# Nanobody mutations at a loop leucine of yippee-like At4g27745

A loop leucine stands out on the target, the plant protein yippee-like At4g27745: all three CDRs of the starting nanobody touch it. The structures and binding effects here are model predictions, so experiments could tell a different story.

Target: MAQAIGPRLYSCCNCRNHVGLHDDIISKAFQGRTGRAFLFSHAMNIVVGPKEDRNLLTGLHTVADISCVDCNEPLGWKYERAYETSQKYKEGKFIFEKAKIVKEDW

Starting nanobody: EVQLVESGGGLVQPGGSLTLSCAASGFTFSSYSFAWYRQAPGKKRELVAAIFSDLRTYYMDSVKGRFTISRDNAKNSVYLQMNSLRAEDTAVYYCARGRGSYFEIDSWGQGTLVTVSS

The predicted pose of the binder on its target:
Amino acid sequence: MAQAIGPRLYSCCNCRNHVGLHDDIISKAFQGRTGRAFLFSHAMNIVVGPKEDRNLLTGLHTVADISCVDCNEPLGWKYERAYETSQKYKEGKFIFEKAKIVKEDW
Amino acid sequence: EVQLVESGGGLVQPGGSLTLSCAASGFTFSSYSFAWYRQAPGKKRELVAAIFSDLRTYYMDSVKGRFTISRDNAKNSVYLQMNSLRAEDTAVYYCARGRGSYFEIDSWGQGTLVTVSS
Repeated sequence: MAQAIGPRLYSCCNCRNHVGLHDDIISKAFQGRTGRAFLFSHAMNIVVGPKEDRNLLTGLHTVADISCVDCNEPLGWKYERAYETSQKYKEGKFIFEKAKIVKEDW
Repeated sequence: EVQLVESGGGLVQPGGSLTLSCAASGFTFSSYSFAWYRQAPGKKRELVAAIFSDLRTYYMDSVKGRFTISRDNAKNSVYLQMNSLRAEDTAVYYCARGRGSYFEIDSWGQGTLVTVSS
């Protein structure tokens, strides 16, 4: 009860700026360069880099790297487009690498 | 020095089977994930199946239940077992590897031709 007064936040590992909500996690079954990665429906306080088309193991995607708006720490990437029908659930969604985020007081 | 060499393609009748192989060399095989792509004449290259370093697999819908991707880390090889082949499976099949962010493909094989014709 008391622990649910505010939202469960994740913060940038470098500067502690708030970047995401635990309740916005769609899937924890992703991986990035530094290990596990989480797919989020929303992100805050991030800068989206240039869009690039890339052939991934799960087909053609357009992706953009994301970084913290305050400190430029690389945090993950955004899926701009997925060309395989089964992968379209990723479109408009954000990956945060687990090693790049920390739980904020929960 | 990274090499991915596909083999096993050929001519087969509809309903038939083929096994494709991809022999890998020049890198630490077990730390990479792999995919089979295919390209039919006049079409874009498309994903068929993928197998990750942790052995999770992924298939396009049109091949589920008919194709099986596998890997053998001891033989540095990736396989695609293709059953119940159809004319629309006719294509050049490519082995590809990936790792890191997004699992981006960073190397492709030369391809092996599969023709399904009666």

Numbering runs sequentially along each chain, without an antibody scheme. Every mutation is in the binder, and each candidate is built on and compared with the reference, meaning the best design so far.

## Candidate 1: G100Q

For the G100Q variant, we'd expect weaker binding than the reference's. G100 in CDR3 only grazes target R33, and the glutamine version cannot be placed reliably. The loop may need glycine's flexibility or small size.

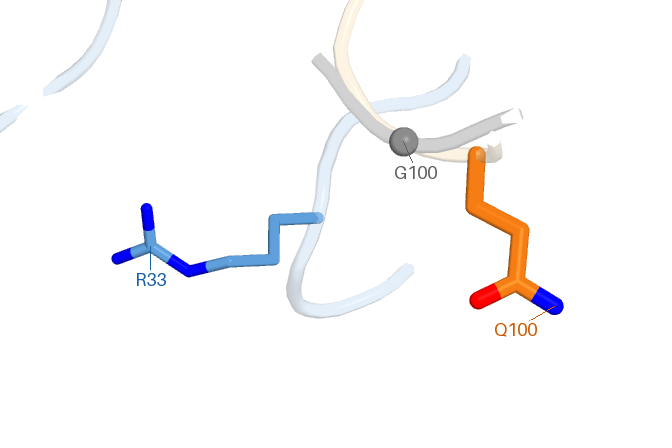
G100Q beside target R33, with the old side chain gray, the new one orange and target residues blue. Dashes in these pictures mark polar contacts in a single prediction; the description keeps to bonds found in a majority of the models.

## Candidate 2: S101F and F103R

With S101F and F103R, the binder is predicted to bind less avidly. In the reference, S101 rests against target W77, while F103 lies on target Q31 and L57 and shares a backbone hydrogen bond with the latter. The variant has no dependable pose, so I can't separate added bulk from added charge.

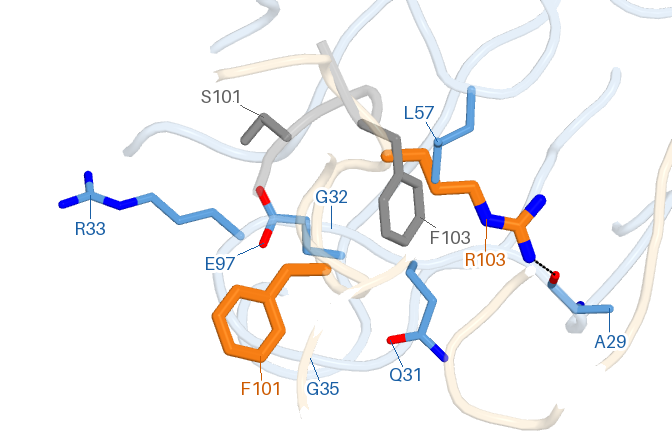
S101F and F103R with target residues including Q31, R33 and L57.

## Candidate 3: A35L and F52L

With A35L and F52L, predicted binding strength shrinks. A35 in CDR1 brushes target L57, and F52 in CDR2 packs against it. Two leucines may fit around L57 less well, though their placement is uncertain.

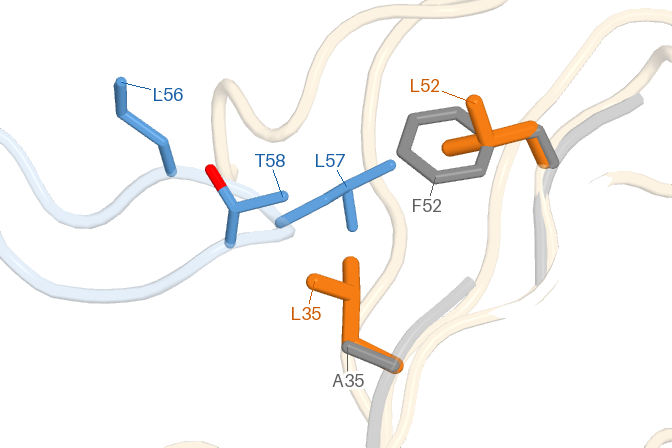
A35L and F52L laid onto the reference pose, near target L56, L57 and T58.

## Candidate 4: A35M and Y58L

The A35M, Y58L variant is predicted to bind less tightly than the reference. Binder Y58 contacts target T58 and hydrogen-bonds to the target's helical S86 and Q87. A leucine side chain cannot make those bonds, and methionine might crowd target L57, but there is no trustworthy pose to check.

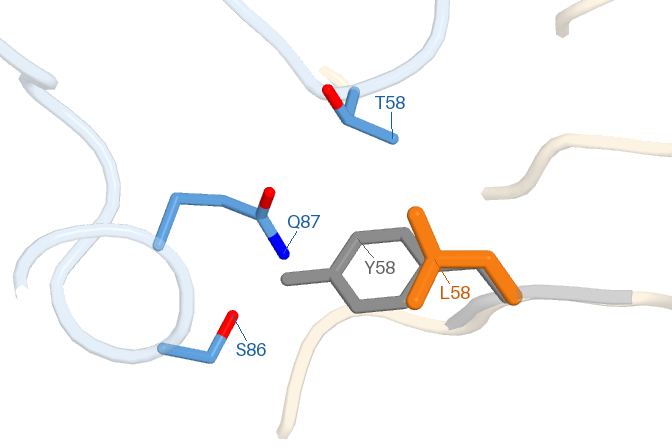
Y58L laid onto the reference pose, beside target T58, S86 and Q87.

## Candidate 5: A35I and F103M

A35I with F103M leaves a weaker binder in the model. Both original residues border target L57, and the new contacts are unresolved. Every enlargement of A35 has lost ground, but always alongside another mutation, so crowding remains a guess.

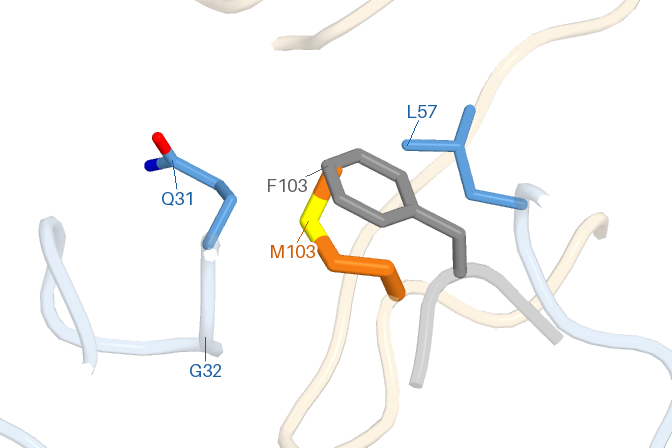
F103M with target Q31, G32 and L57.

## Candidate 6: F52I

Swapped into the reference, F52I impairs predicted binding. The aromatic ring against target L57 is gone, and no convincing pose emerges. Together with the paired F52L result, this suggests that a branched aliphatic group is a poor substitute for the broad ring.

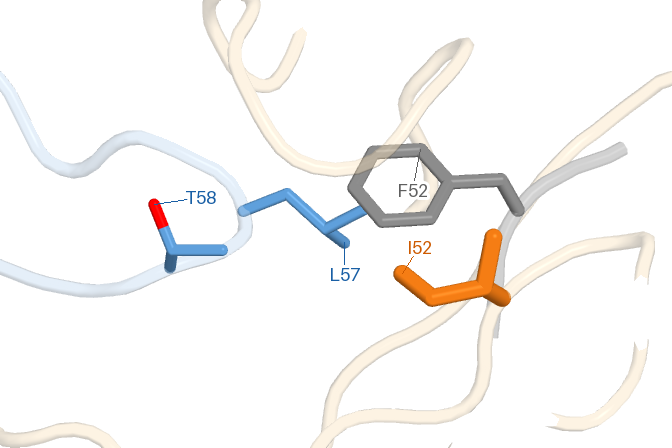
F52I with target L57 and T58.

## Candidate 7: S33F and Y102R

For S33F with Y102R, we'd expect binding to be weaker. Binder S33 touches target L57, while Y102 nestles among target R54, L56, V63 and W77 and hydrogen-bonds to D65. Arginine may suit that largely nonpolar patch poorly, or phenylalanine may be too big; the variant's geometry is too uncertain to tell.

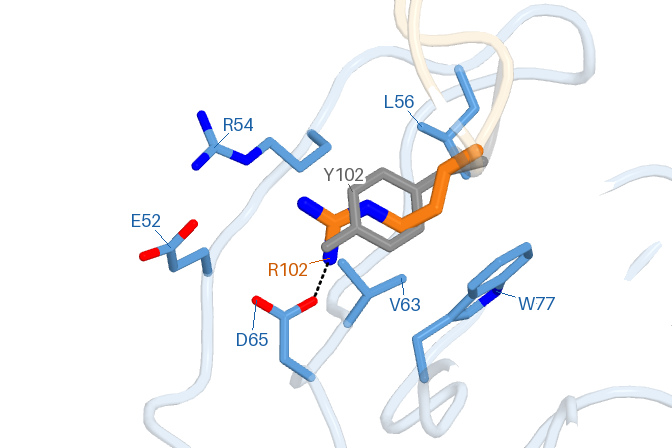
Y102R with target residues including R54, L56, D65 and W77.

## Candidate 8: S101I and Y102F

With S101I and Y102F, the binder is expected to hold the target less avidly. Phenylalanine lacks the hydroxyl that bonds to target D65, and isoleucine adds bulk where serine meets target W77. Either could matter, and neither can be placed with confidence. The starting design is still the reference.

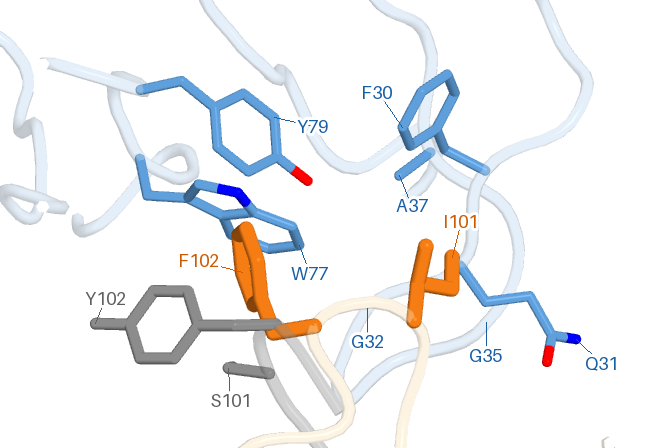
S101I and Y102F laid onto the reference pose, with target residues including F30, Q31 and W77.

## Candidate 9: S101K

For the S101K variant, computed binding strength grows. Lysine keeps serine's contact with target W77 and adds a salt bridge to target D65. A long hydrocarbon stem with a positive tip plausibly suits this pairing of an aromatic and an acid. Binder F52 also picks up target T58, and I105 picks up target L57. S101K is carried forward.

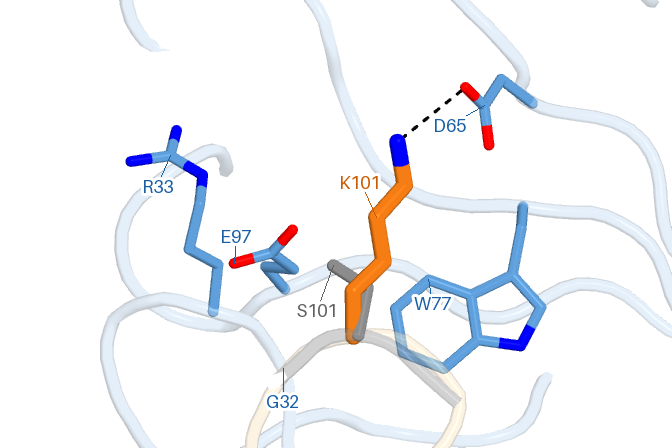
S101K with target residues including R33, D65 and W77.

## Candidate 10: D54N

The D54N variant is predicted to bind about as tightly as the reference. Neither residue holds a steady target contact from this CDR2 position, which probably explains why removing the charge matters little. D54 stays.

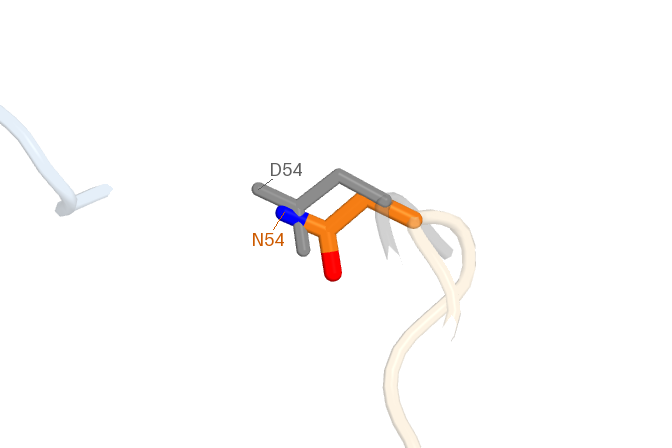
D54N, with no target residue close enough to draw.

## Candidate 11: R56Y and G100S

R56Y with G100S leaves a far weaker binder, as modelled. Binder R56 lies against target A29 and hydrogen-bonds to its backbone, whereas tyrosine hardly reaches it. G100's backbone bond to target Q31 gives way to glancing contacts, and binder R99 ends up near the like-charged target R54. New framework contacts with target L57 apparently don't compensate, and neither mutation can be blamed alone.

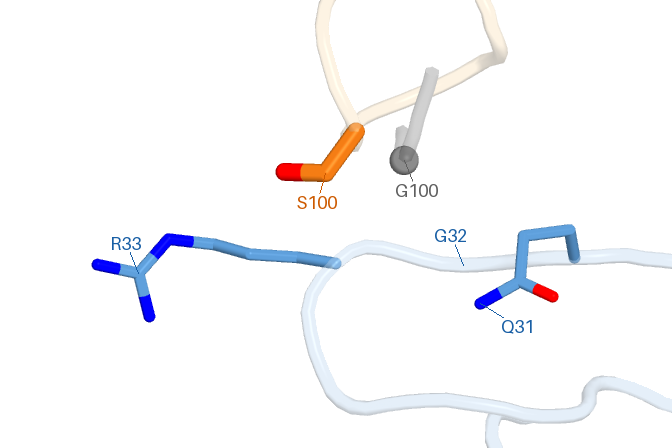
G100S with target Q31, G32 and R33.

## Candidate 12: R97E

Swapped into the reference, R97E leaves predicted binding about the same. Arginine and glutamate both merely skim target L57, so the interface seems indifferent to this charge. The mutation is not kept.

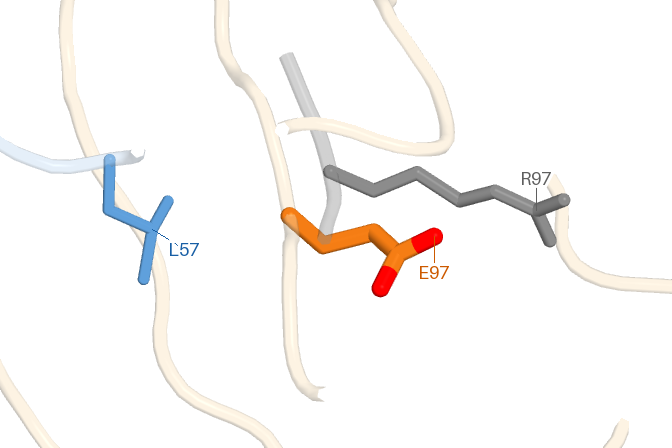
R97E beside target L57.

## Candidate 13: Y102H

For the Y102H variant, we'd expect far weaker binding, and no reliable pose is found. Histidine is smaller and more polar than tyrosine, so it probably cannot both cover target L56, V63 and W77 and reach D65. This single mutation ties the loss directly to binder position 102.

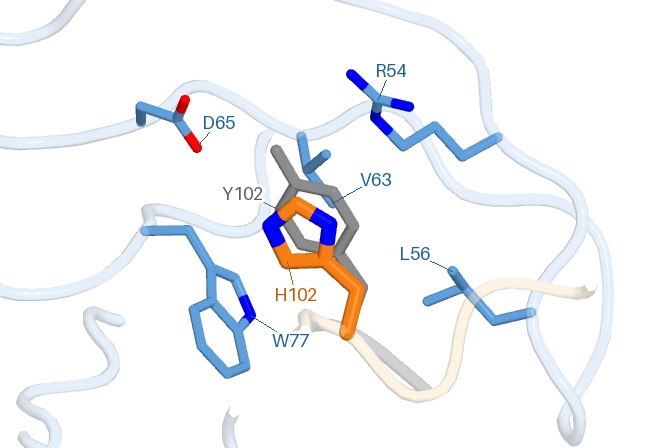
Y102H with target R54, L56, V63, D65 and W77.

## Candidate 14: I105L

With I105L, the binder is expected to bind much as before. Both isomers contact target N55, L56 and L57 and make the same backbone hydrogen bond to N55, so either seems adequate. Binder Y37 gains a contact with target N55 while A35 loses one with target L57. The reference keeps I105.

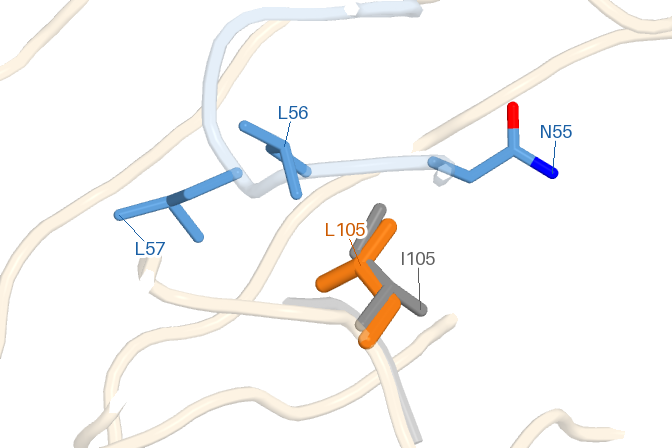
I105L with target N55, L56 and L57.

## Candidate 15: Y102K

For Y102K, predicted binding strength shrinks sharply. Lysine could in principle pair with target D65, but the model settles on no credible arrangement. As with histidine, I suspect the cost is losing tyrosine's fit against target L56, V63 and W77.

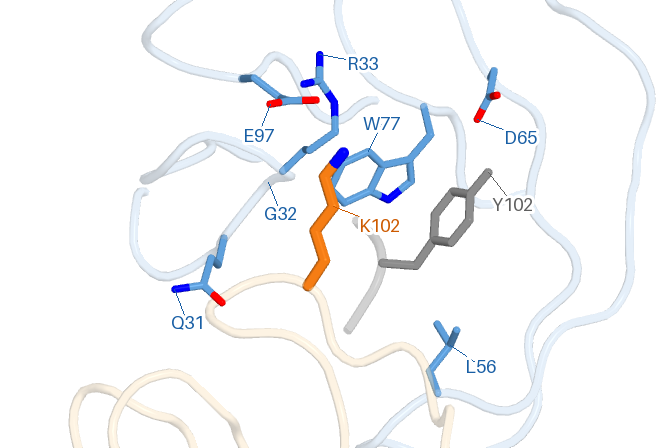
Y102K laid onto the reference pose, with target residues including L56, D65 and W77.

## Candidate 16: Y58E and F103N

The Y58E, F103N variant is predicted to bind more tightly than the reference. E58 trades tyrosine's packing against target T58 and Q87 for a hydrogen bond to Q87. N103 gives up the ring's contacts with target Q31 and L57 but keeps the backbone bond to L57.

Elsewhere, binder Y37 gains a hydrogen bond to the backbone of target L57, and S53 gains one to target Q31. The added polar bonds may outweigh the lost packing, though credit belongs to the pair. Both mutations are carried forward.

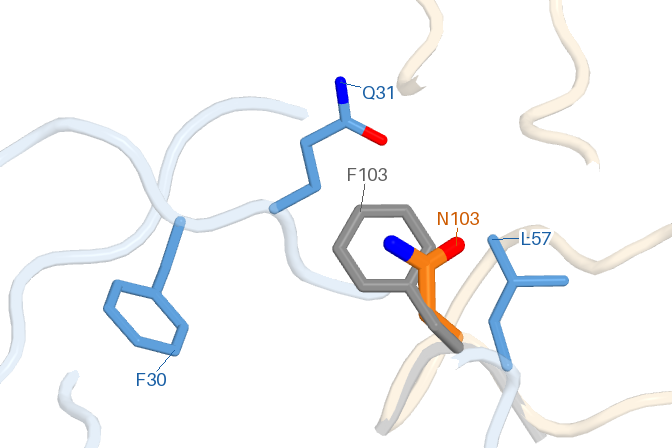
F103N with target F30, Q31 and L57.

## Candidate 17: D54S

D54S makes for a stronger binder in the model. Aspartate only brushes target A29 and Q31, whereas serine hydrogen-bonds to the A29 backbone and sits against Q31. Binder R56 now meets target F30 and E58 meets target T58 and Y89, though E104 loses target L56.

A compact hydroxyl may let CDR2 settle closer to this loop. D54N was tested on a different reference, so the two aren't strictly comparable. S54 joins the reference.

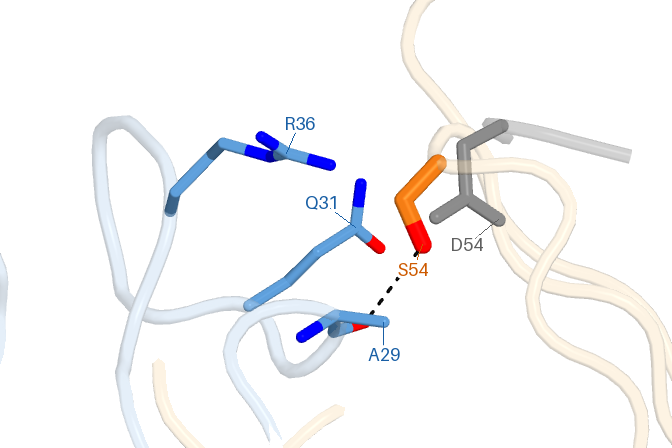
D54S with target A29, Q31 and R36.

## Candidate 18: S33G and S54T

Swapped into the reference, S33G and S54T boost predicted binding. T54 keeps the backbone bond to target A29 and shifts its packing from target Q31 to A29 and R36. G33, like the serine it replaces, makes only faint contact.

Target Q31 gains packing from binder F52 and hydrogen bonds from G98 and N103, while K101 loses target W77. Glycine may make room while threonine's methyl adds surface, but their effects aren't separated. Both are kept.

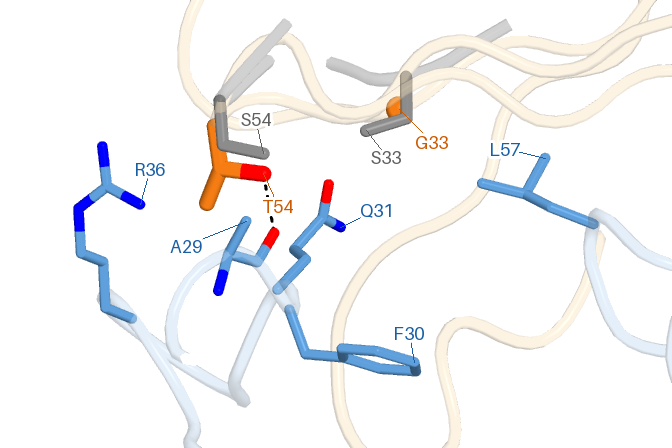
S33G and S54T with target A29, F30, Q31, R36 and L57.

## Candidate 19: Y102D and E104R

For Y102D with E104R, we'd expect far weaker binding than the reference's. The pose shifts, and D102 leaves tyrosine's patch to touch target F30 and pair with target K90. Where E104 formed a salt bridge with target R54, R104 puts like charges together, although it pairs with target E52.

Binder Y37 also loses its bonds to the backbone of target L57 and G59. The new salt bridges seem a poor exchange, and the reference stands.

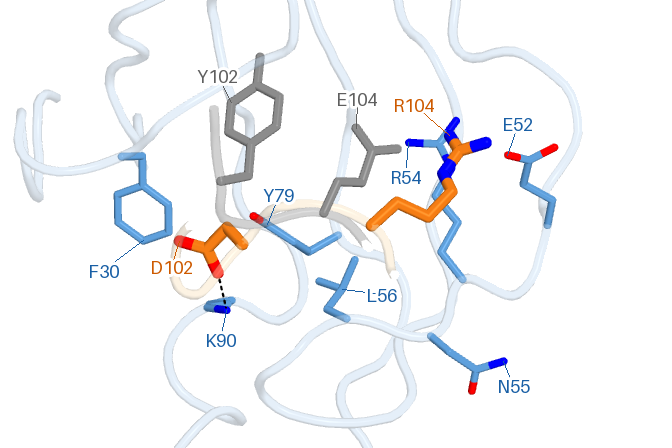
Y102D and E104R, with the old binder laid onto the new pose, near target residues including F30, E52, R54 and K90.

## The overall best design

Candidate 18 ranks highest, carrying S33G, D54T, Y58E, S101K and F103N. Its interface is modelled with confidence, and its predicted binding is far stronger than the starting design's.

Final sequence: EVQLVESGGGLVQPGGSLTLSCAASGFTFSSYGFAWYRQAPGKKRELVAAIFSTLRTEYMDSVKGRFTISRDNAKNSVYLQMNSLRAEDTAVYYCARGRGKYNEIDSWGQGTLVTVSS

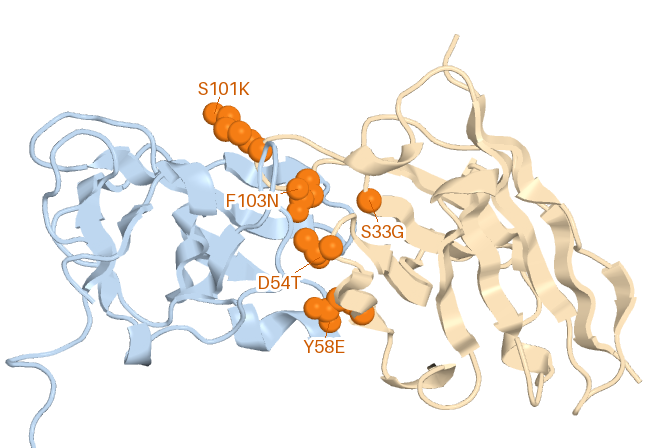
The final complex, with the target pale blue, the binder pale orange and side chains that differ from the start as orange spheres.

## What this target wants

The predictions favor tyrosine at binder position 102, covering target R54, L56, V63 and W77 and bonding to D65. They favor complementary charges nearby: K101 for target D65, and probably E104 for target R54.

Around target L57, the preferred design has aromatic F52 and small residues at 33 and 35, with framework Y37 bonding to the loop's backbone. Binder positions 103 and 105 supply backbone hydrogen bonds. Isoleucine and leucine both serve at 105, while asparagine at 103 is favored together with E58, which bonds to target Q87 and Y89.

Along the target's A29 to Q31 loop, the models favor hydrogen bonding from binder S53, R56 and a small hydroxyl residue at 54. They argue against replacing Y102 or G100 and against making F52 aliphatic. More tentatively, since the evidence comes from paired mutations, they discourage enlarging A35, replacing R56 or reversing the charge of E104.